# Designing a minibinder against an antirepressor domain

Our target is an antirepressor protein C-terminal domain-containing protein from Eubacteriales. The site combines a helical patch, rich in charged side chains, with strands and loops that present tyrosines, arginines and a histidine.

Target sequence: MNYVYRYYDLFIDLHHSTNLRTTAKELDVPERRFVRFLLERRFVYRAPSGCVLPYAKSANDGLFCVRDYYRNGHTGSYTLVTPKGKLHFAGLRDLILVTV

We start from this 86-residue helical binder: GSEQEARFELAEELVDLIFENISEDELDEKVEKLLEKFDPLEESAIEVVYNHYMESVGPDDSSEEMERLFDRIIEKLEEYLEKKNQ

Binder helix 3 runs across the site, helix 1 reaches target R21, R32 and R46, and helix 4 meets target R71. Every structure and every change in binding here is a computed prediction, untested by measurement. Each candidate is made from, and compared with, the best so far, which we call the working design.

## 1. M54I

According to the structural model, M54I leaves binding about the same. In helix 3, methionine lies against target Y69, R71 and Y78. The shorter, branched isoleucine keeps the tyrosines, which appears to be enough. We retain methionine.

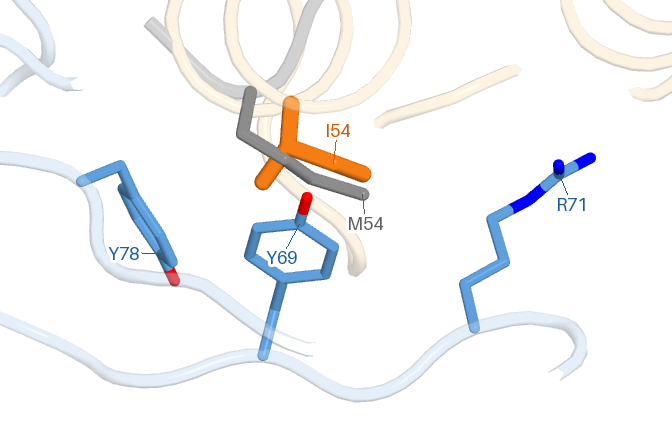
M54I beside target Y69, R71 and Y78, with the old side chain gray, the new one orange and target residues blue. Throughout, dashed lines are the polar contacts of just the one model drawn; some don't hold up in repeat predictions, and the text doesn't count them.

## 2. N51Y

With N51Y, predicted affinity falls sharply. This helix 3 asparagine hydrogen-bonds to target Y69 and the S49 backbone. Tyrosine trades those bonds for one to the target V52 backbone and spreads across G50, C51, Y69, S77 and Y78. Despite the wider contact, we reject it; the ring is probably too bulky here.

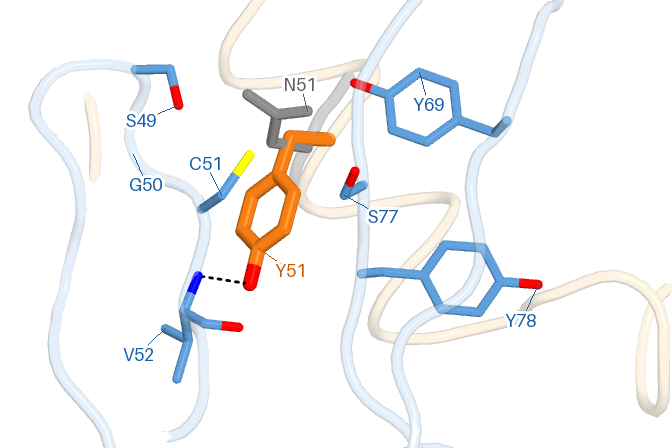
N51Y among target S49, G50, C51, V52, Y69, S77 and Y78.

## 3. Q4N/E47Y/E67R

Scoring Q4N/E47Y/E67R suggests poorer binding. Binder position 4 still grazes target P48, and position 47 still rests on target S49. In helix 4, arginine replaces a salt bridge to target R71 with a nearby positive charge. That could hurt, but we cannot separate the substitutions, and all are dropped.

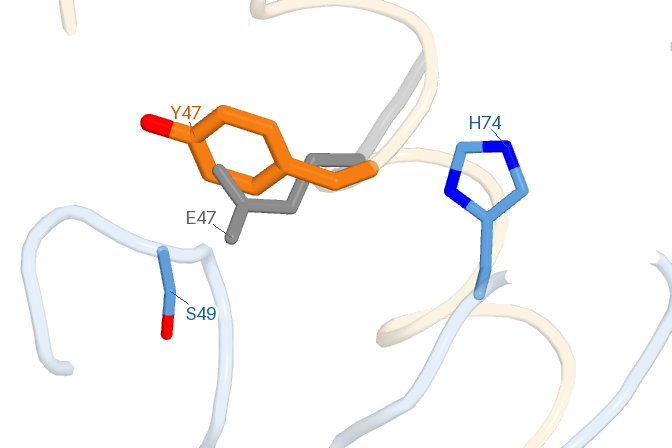
E47Y with target S49 and H74.

## 4. V48M

V48M is flagged for a possible affinity loss. The helix 3 valine only skims the target's P48–G50 turn. Methionine presses against S49, while binder M54 loses target R71. The longer chain may nudge the helix out of place, and valine stays.

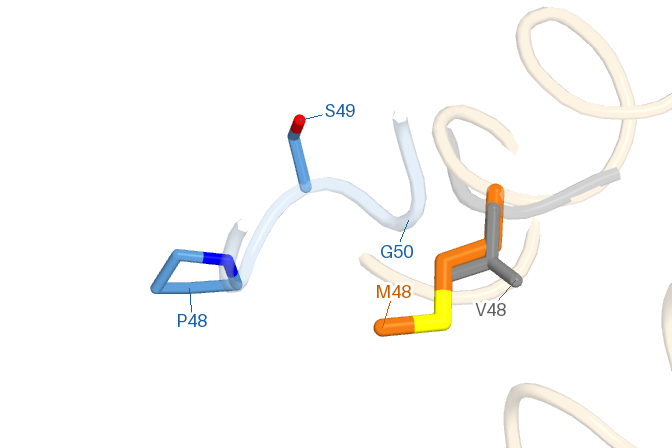
V48M next to target P48, S49 and G50.

## 5. E47Q

In the model, E47Q leaves binding essentially unaffected. Glutamate in helix 3 rests against target S49; neutral glutamine instead hydrogen-bonds to target Y69, H74 and the T75 backbone. The new bonds may merely replace bonds to water, and we keep glutamate.

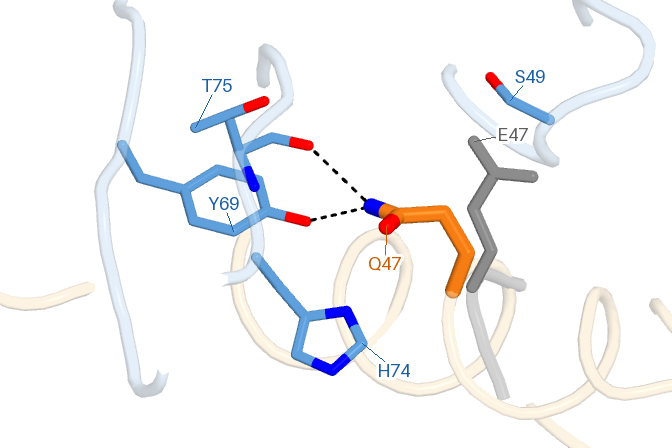
E47Q with target S49, Y69, H74 and T75.

## 6. I46L

With I46L, computed affinity stays about where it was. Leucine in helix 3 settles against target H74, which isoleucine only brushes. Binder Y50 and M54 lose some packing, perhaps cancelling the benefit. The working design stands.

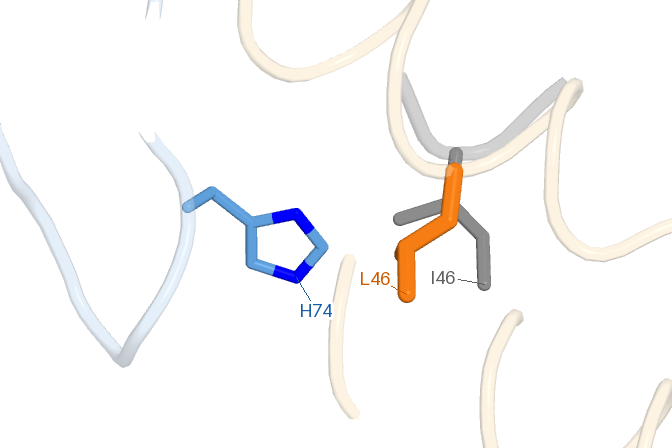
I46L beside target H74.

## 7. Y50W

Scoring Y50W suggests little change in binding. This helix 3 tyrosine nestles among target Y69, R71 and H74. Tryptophan gives up Y69, reaches N72 and hydrogen-bonds to H74. Either aromatic ring seems to suit the arginine and histidine, so tyrosine remains.

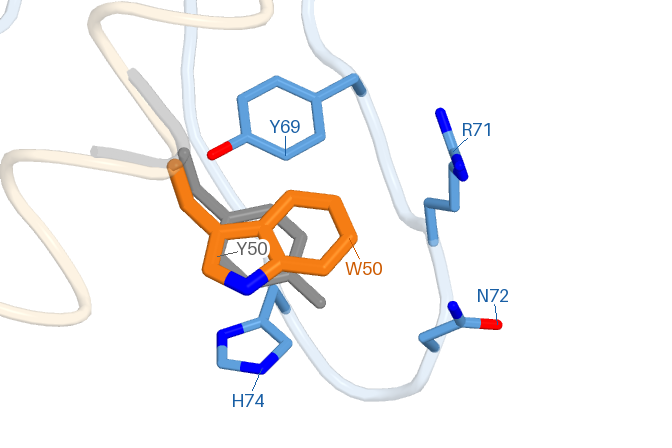
Y50W with target Y69, R71, N72 and H74.

## 8. F70R

For F70R, the prediction is a loss of affinity. Phenylalanine in helix 4 lies against target R71, whereas arginine brings a like charge close to it. Binder Y50 and M54 also lose R71. Repulsion plausibly unsettles this cluster, and we discard the substitution.

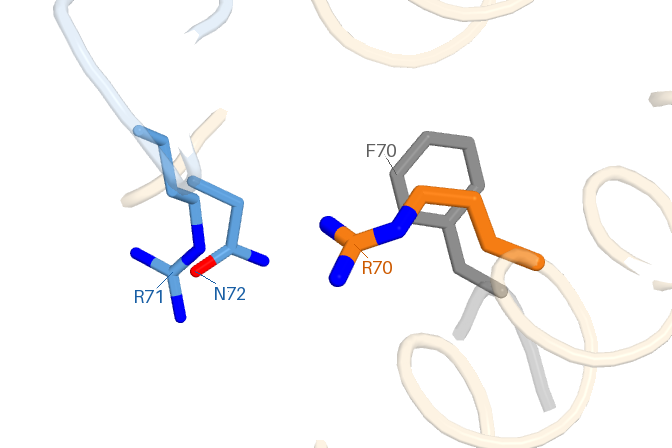
F70R near target R71 and N72.

## 9. F19Y/S56E/P59L

The model finds F19Y/S56E/P59L roughly neutral for binding. The helix 1 ring at 19 still covers target R21. Glutamate at 56 gains a salt bridge to R21 and a backbone hydrogen bond to target N19, but sits near negatively charged target E31. Leucine at loop position 59 loosens the contact with target Y78. These effects may cancel, and nothing carries forward.

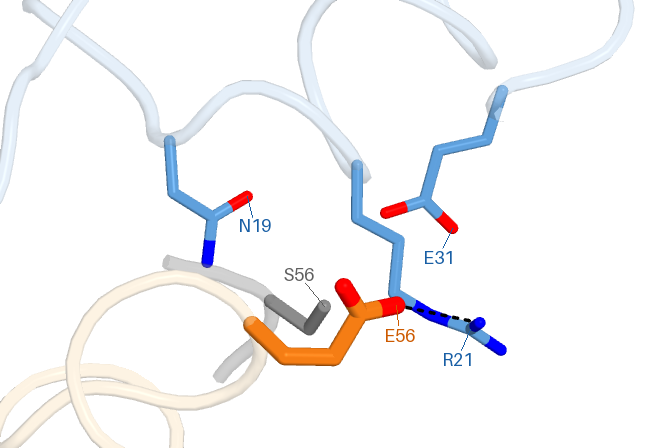
S56E with target N19, R21 and E31.

## 10. Y50D

With Y50D, predicted affinity falls. Aspartate hydrogen-bonds to target N72 and H74 but abandons the ring's packing against Y69 and R71. Since tryptophan is tolerated, we can infer that a broad aromatic surface matters here. We keep tyrosine.

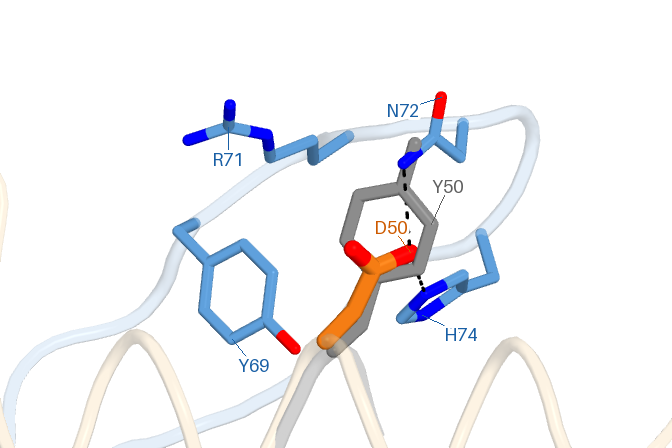
Y50D with target Y69, R71, N72 and H74.

## 11. P59E

Scoring P59E suggests much the same binding. The loop proline leans on target Y78, while glutamate makes only glancing contact with target Y69, Y70 and Y78. The proline's contact seems dispensable, but we have no gain to carry forward.

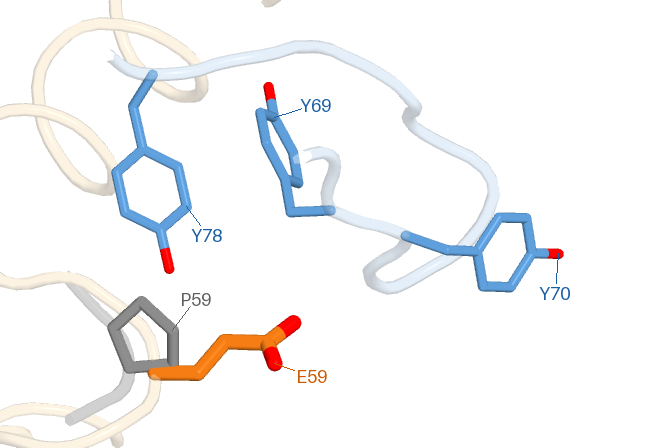
P59E near target Y69, Y70 and Y78.

## 12. F8M/E55M/F70W

F8M/E55M/F70W is flagged for a possible large affinity loss. Methionine at 8, in helix 1, keeps target R46 but loses G50. Methionine at 55, in helix 3, lies among target L20, V35 and V52 but forfeits the salt bridge to R46. Tryptophan at 70 lets go of target R71. Any of these losses could contribute, and we reject the set.

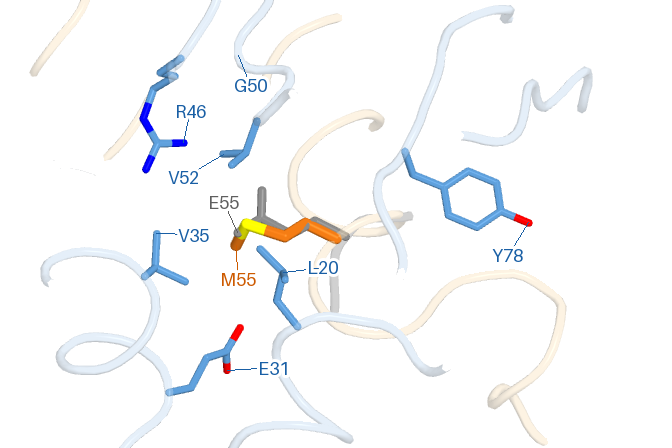
E55M amid target L20, E31, V35, R46, G50, V52 and Y78.

## 13. F8Y/E13L/N51F

According to the model, F8Y/E13L/N51F greatly weakens binding. Beforehand, binder F8 meets target R46 and G50, E13 skims target R32, and N51 bonds to target S49 and Y69. The candidate cannot be placed reliably, so we have no new contacts to interpret. Another ring at 51 is a suspect, though not isolated. We drop all three.

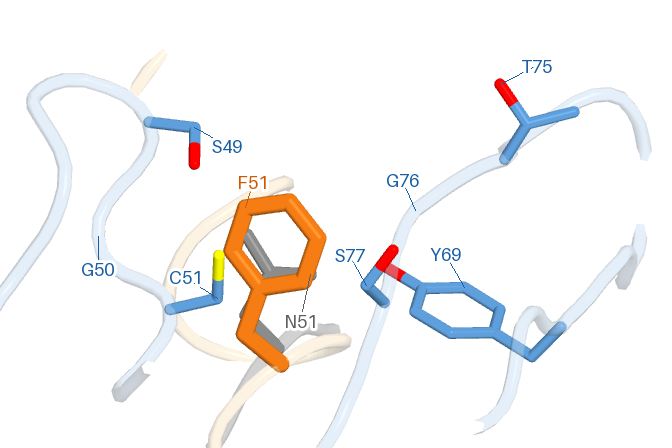
N51F with target S49, G50, C51, Y69 and T75–S77.

## 14. S56D

With S56D, predicted affinity rises. At the end of helix 3, serine touches target R21 and hydrogen-bonds to E31. Aspartate stays against R21 and gains a backbone hydrogen bond to target N19, though its charge is near E31. Binder E12 also settles against target R32.

Glutamate makes similar contacts in candidate 9 without a net gain, so the contacts do not fully explain this result; its length or its companion substitutions may matter. S56D enters the working design.

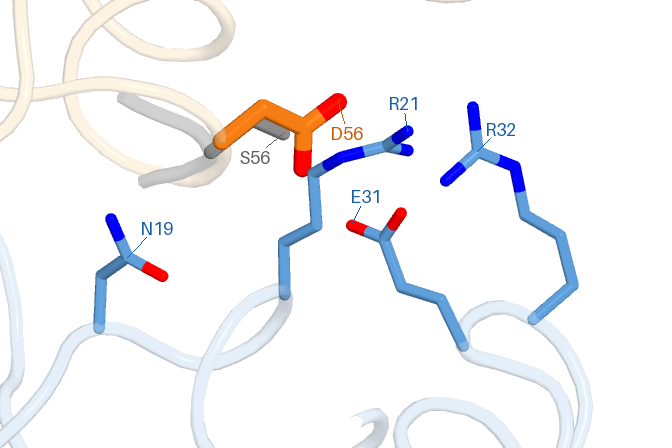
S56D with target N19, R21, E31 and R32.

## 15. F8L/Y50T/N51K

Scoring F8L/Y50T/N51K suggests far poorer binding. Leucine at 8 loses the ring's contacts with target R46, P48 and G50. Threonine at 50 keeps target R71 and bonds to N72, but loses Y69 and H74. Lysine at 51 meets target G50 and C51 without asparagine's hydrogen bonds. Binder E55 also loses its salt bridge to target R46. The blame cannot be apportioned, and none is kept.

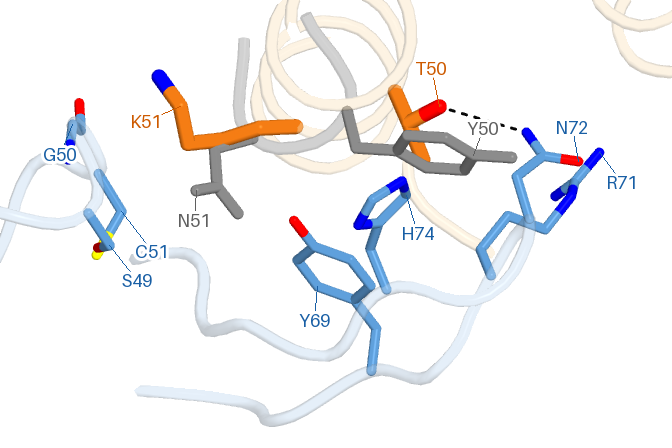
Y50T/N51K with target S49–C51, Y69, R71, N72 and H74.

## 16. E67S

E67S comes back as probably neutral for affinity. Serine in helix 4 gives up the salt bridge to target R71 and makes only faint contact. That bridge apparently adds little, perhaps because binder D71 also pairs with this arginine. The working design keeps glutamate.

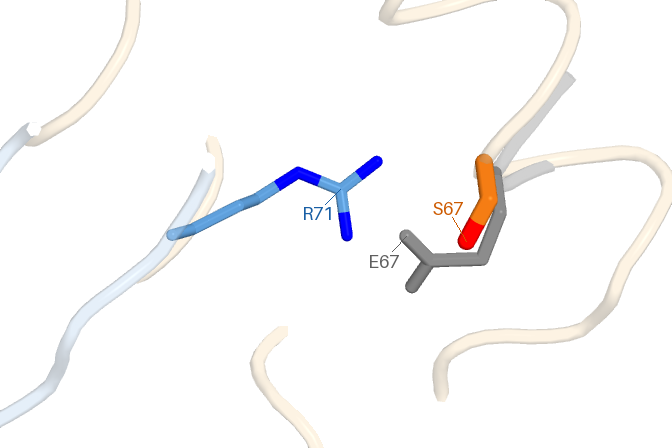
E67S beside target R71.

## 17. A11G/N51A/M54F

The structural model predicts that A11G/N51A/M54F increases binding. Position 11, in helix 1, has no lasting target contact before or after. Alanine at 51 sheds asparagine's hydrogen bonds and fits against target G50 and C51. Phenylalanine at 54 holds target Y69 and Y78 and adds R71, which methionine misses in the working design. Binder E47 shifts from target S49 to H74.

A small residue may let the helix sit snugly while the ring fills the space nearby, but no substitution is tested alone. All three carry forward.

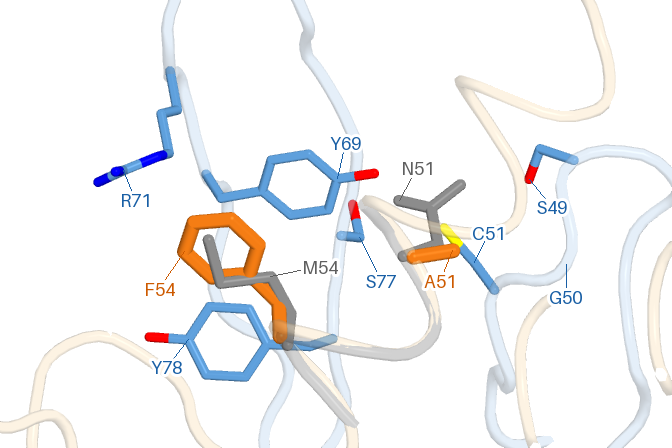
N51A/M54F with target S49–C51, Y69, R71, S77 and Y78.

## 18. F38Y

With F38Y, expected affinity stays about level. Neither ring at this helix 2 position makes sustained contact with the target, so the added hydroxyl presumably has nothing to offer. We keep phenylalanine.

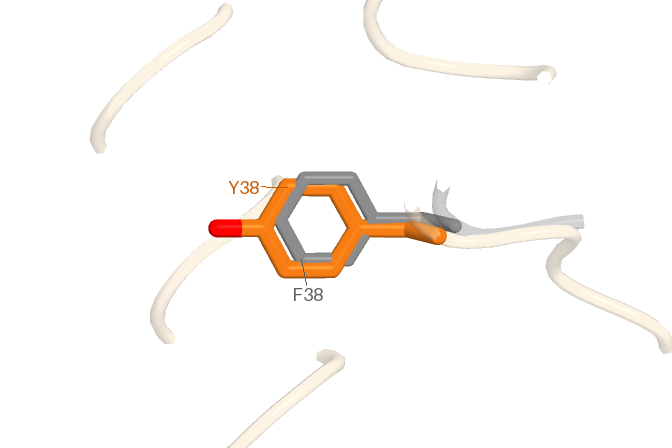
F38Y, with no target residue close enough to draw.

## What this target wants from a binder

The best design overall is candidate 17, carrying A11G/N51A/M54F/S56D. It is predicted to bind far better than the start, with a confidently modelled interface.

Final sequence: GSEQEARFELGEELVDLIFENISEDELDEKVEKLLEKFDPLEESAIEVVYAHYFEDVGPDDSSEEMERLFDRIIEKLEEYLEKKNQ

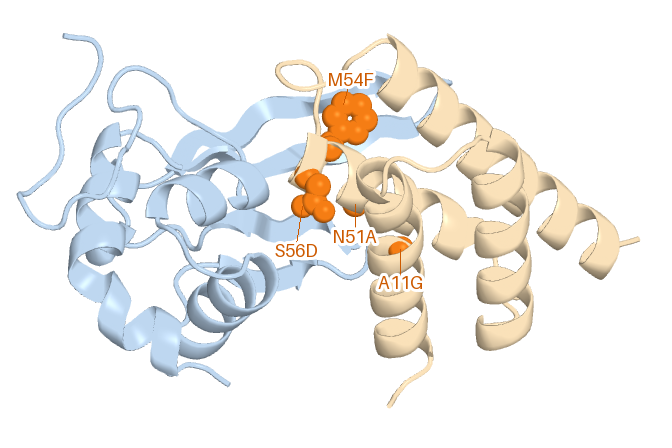
The final complex, with the target pale blue, the binder pale orange and side chains that differ from the start as orange spheres.

The predictions favor aromatic and hydrophobic surface around target Y69, R71, H74 and Y78. On the binder, that means tyrosine or tryptophan at 50 and phenylalanine at 70. Phenylalanine at 54 accompanies a gain, though methionine and isoleucine also serve. Position 51, facing target G50 and C51, appears to need a small side chain: every candidate with tyrosine, phenylalanine or lysine there fares far worse.

Acidic binder residues meet the target's arginines, with E12 and D16 at R32, E55 at R46 and D71 at R71. Aspartate at 56, beside target N19 and R21, is the only substitution predicted to help alone. Binder F19 covers target R21, and F8 lies against target R46, P48 and G50. Keeping F8 and E55 is prudent, although their replacements come only in combinations.

The predictions argue against bulk at binder 51, methionine at 48, aspartate in place of the ring at 50, and positive charge beside target R71. Above all, they favor a good fit over extra hydrogen bonds or salt bridges, which often bring no computed gain.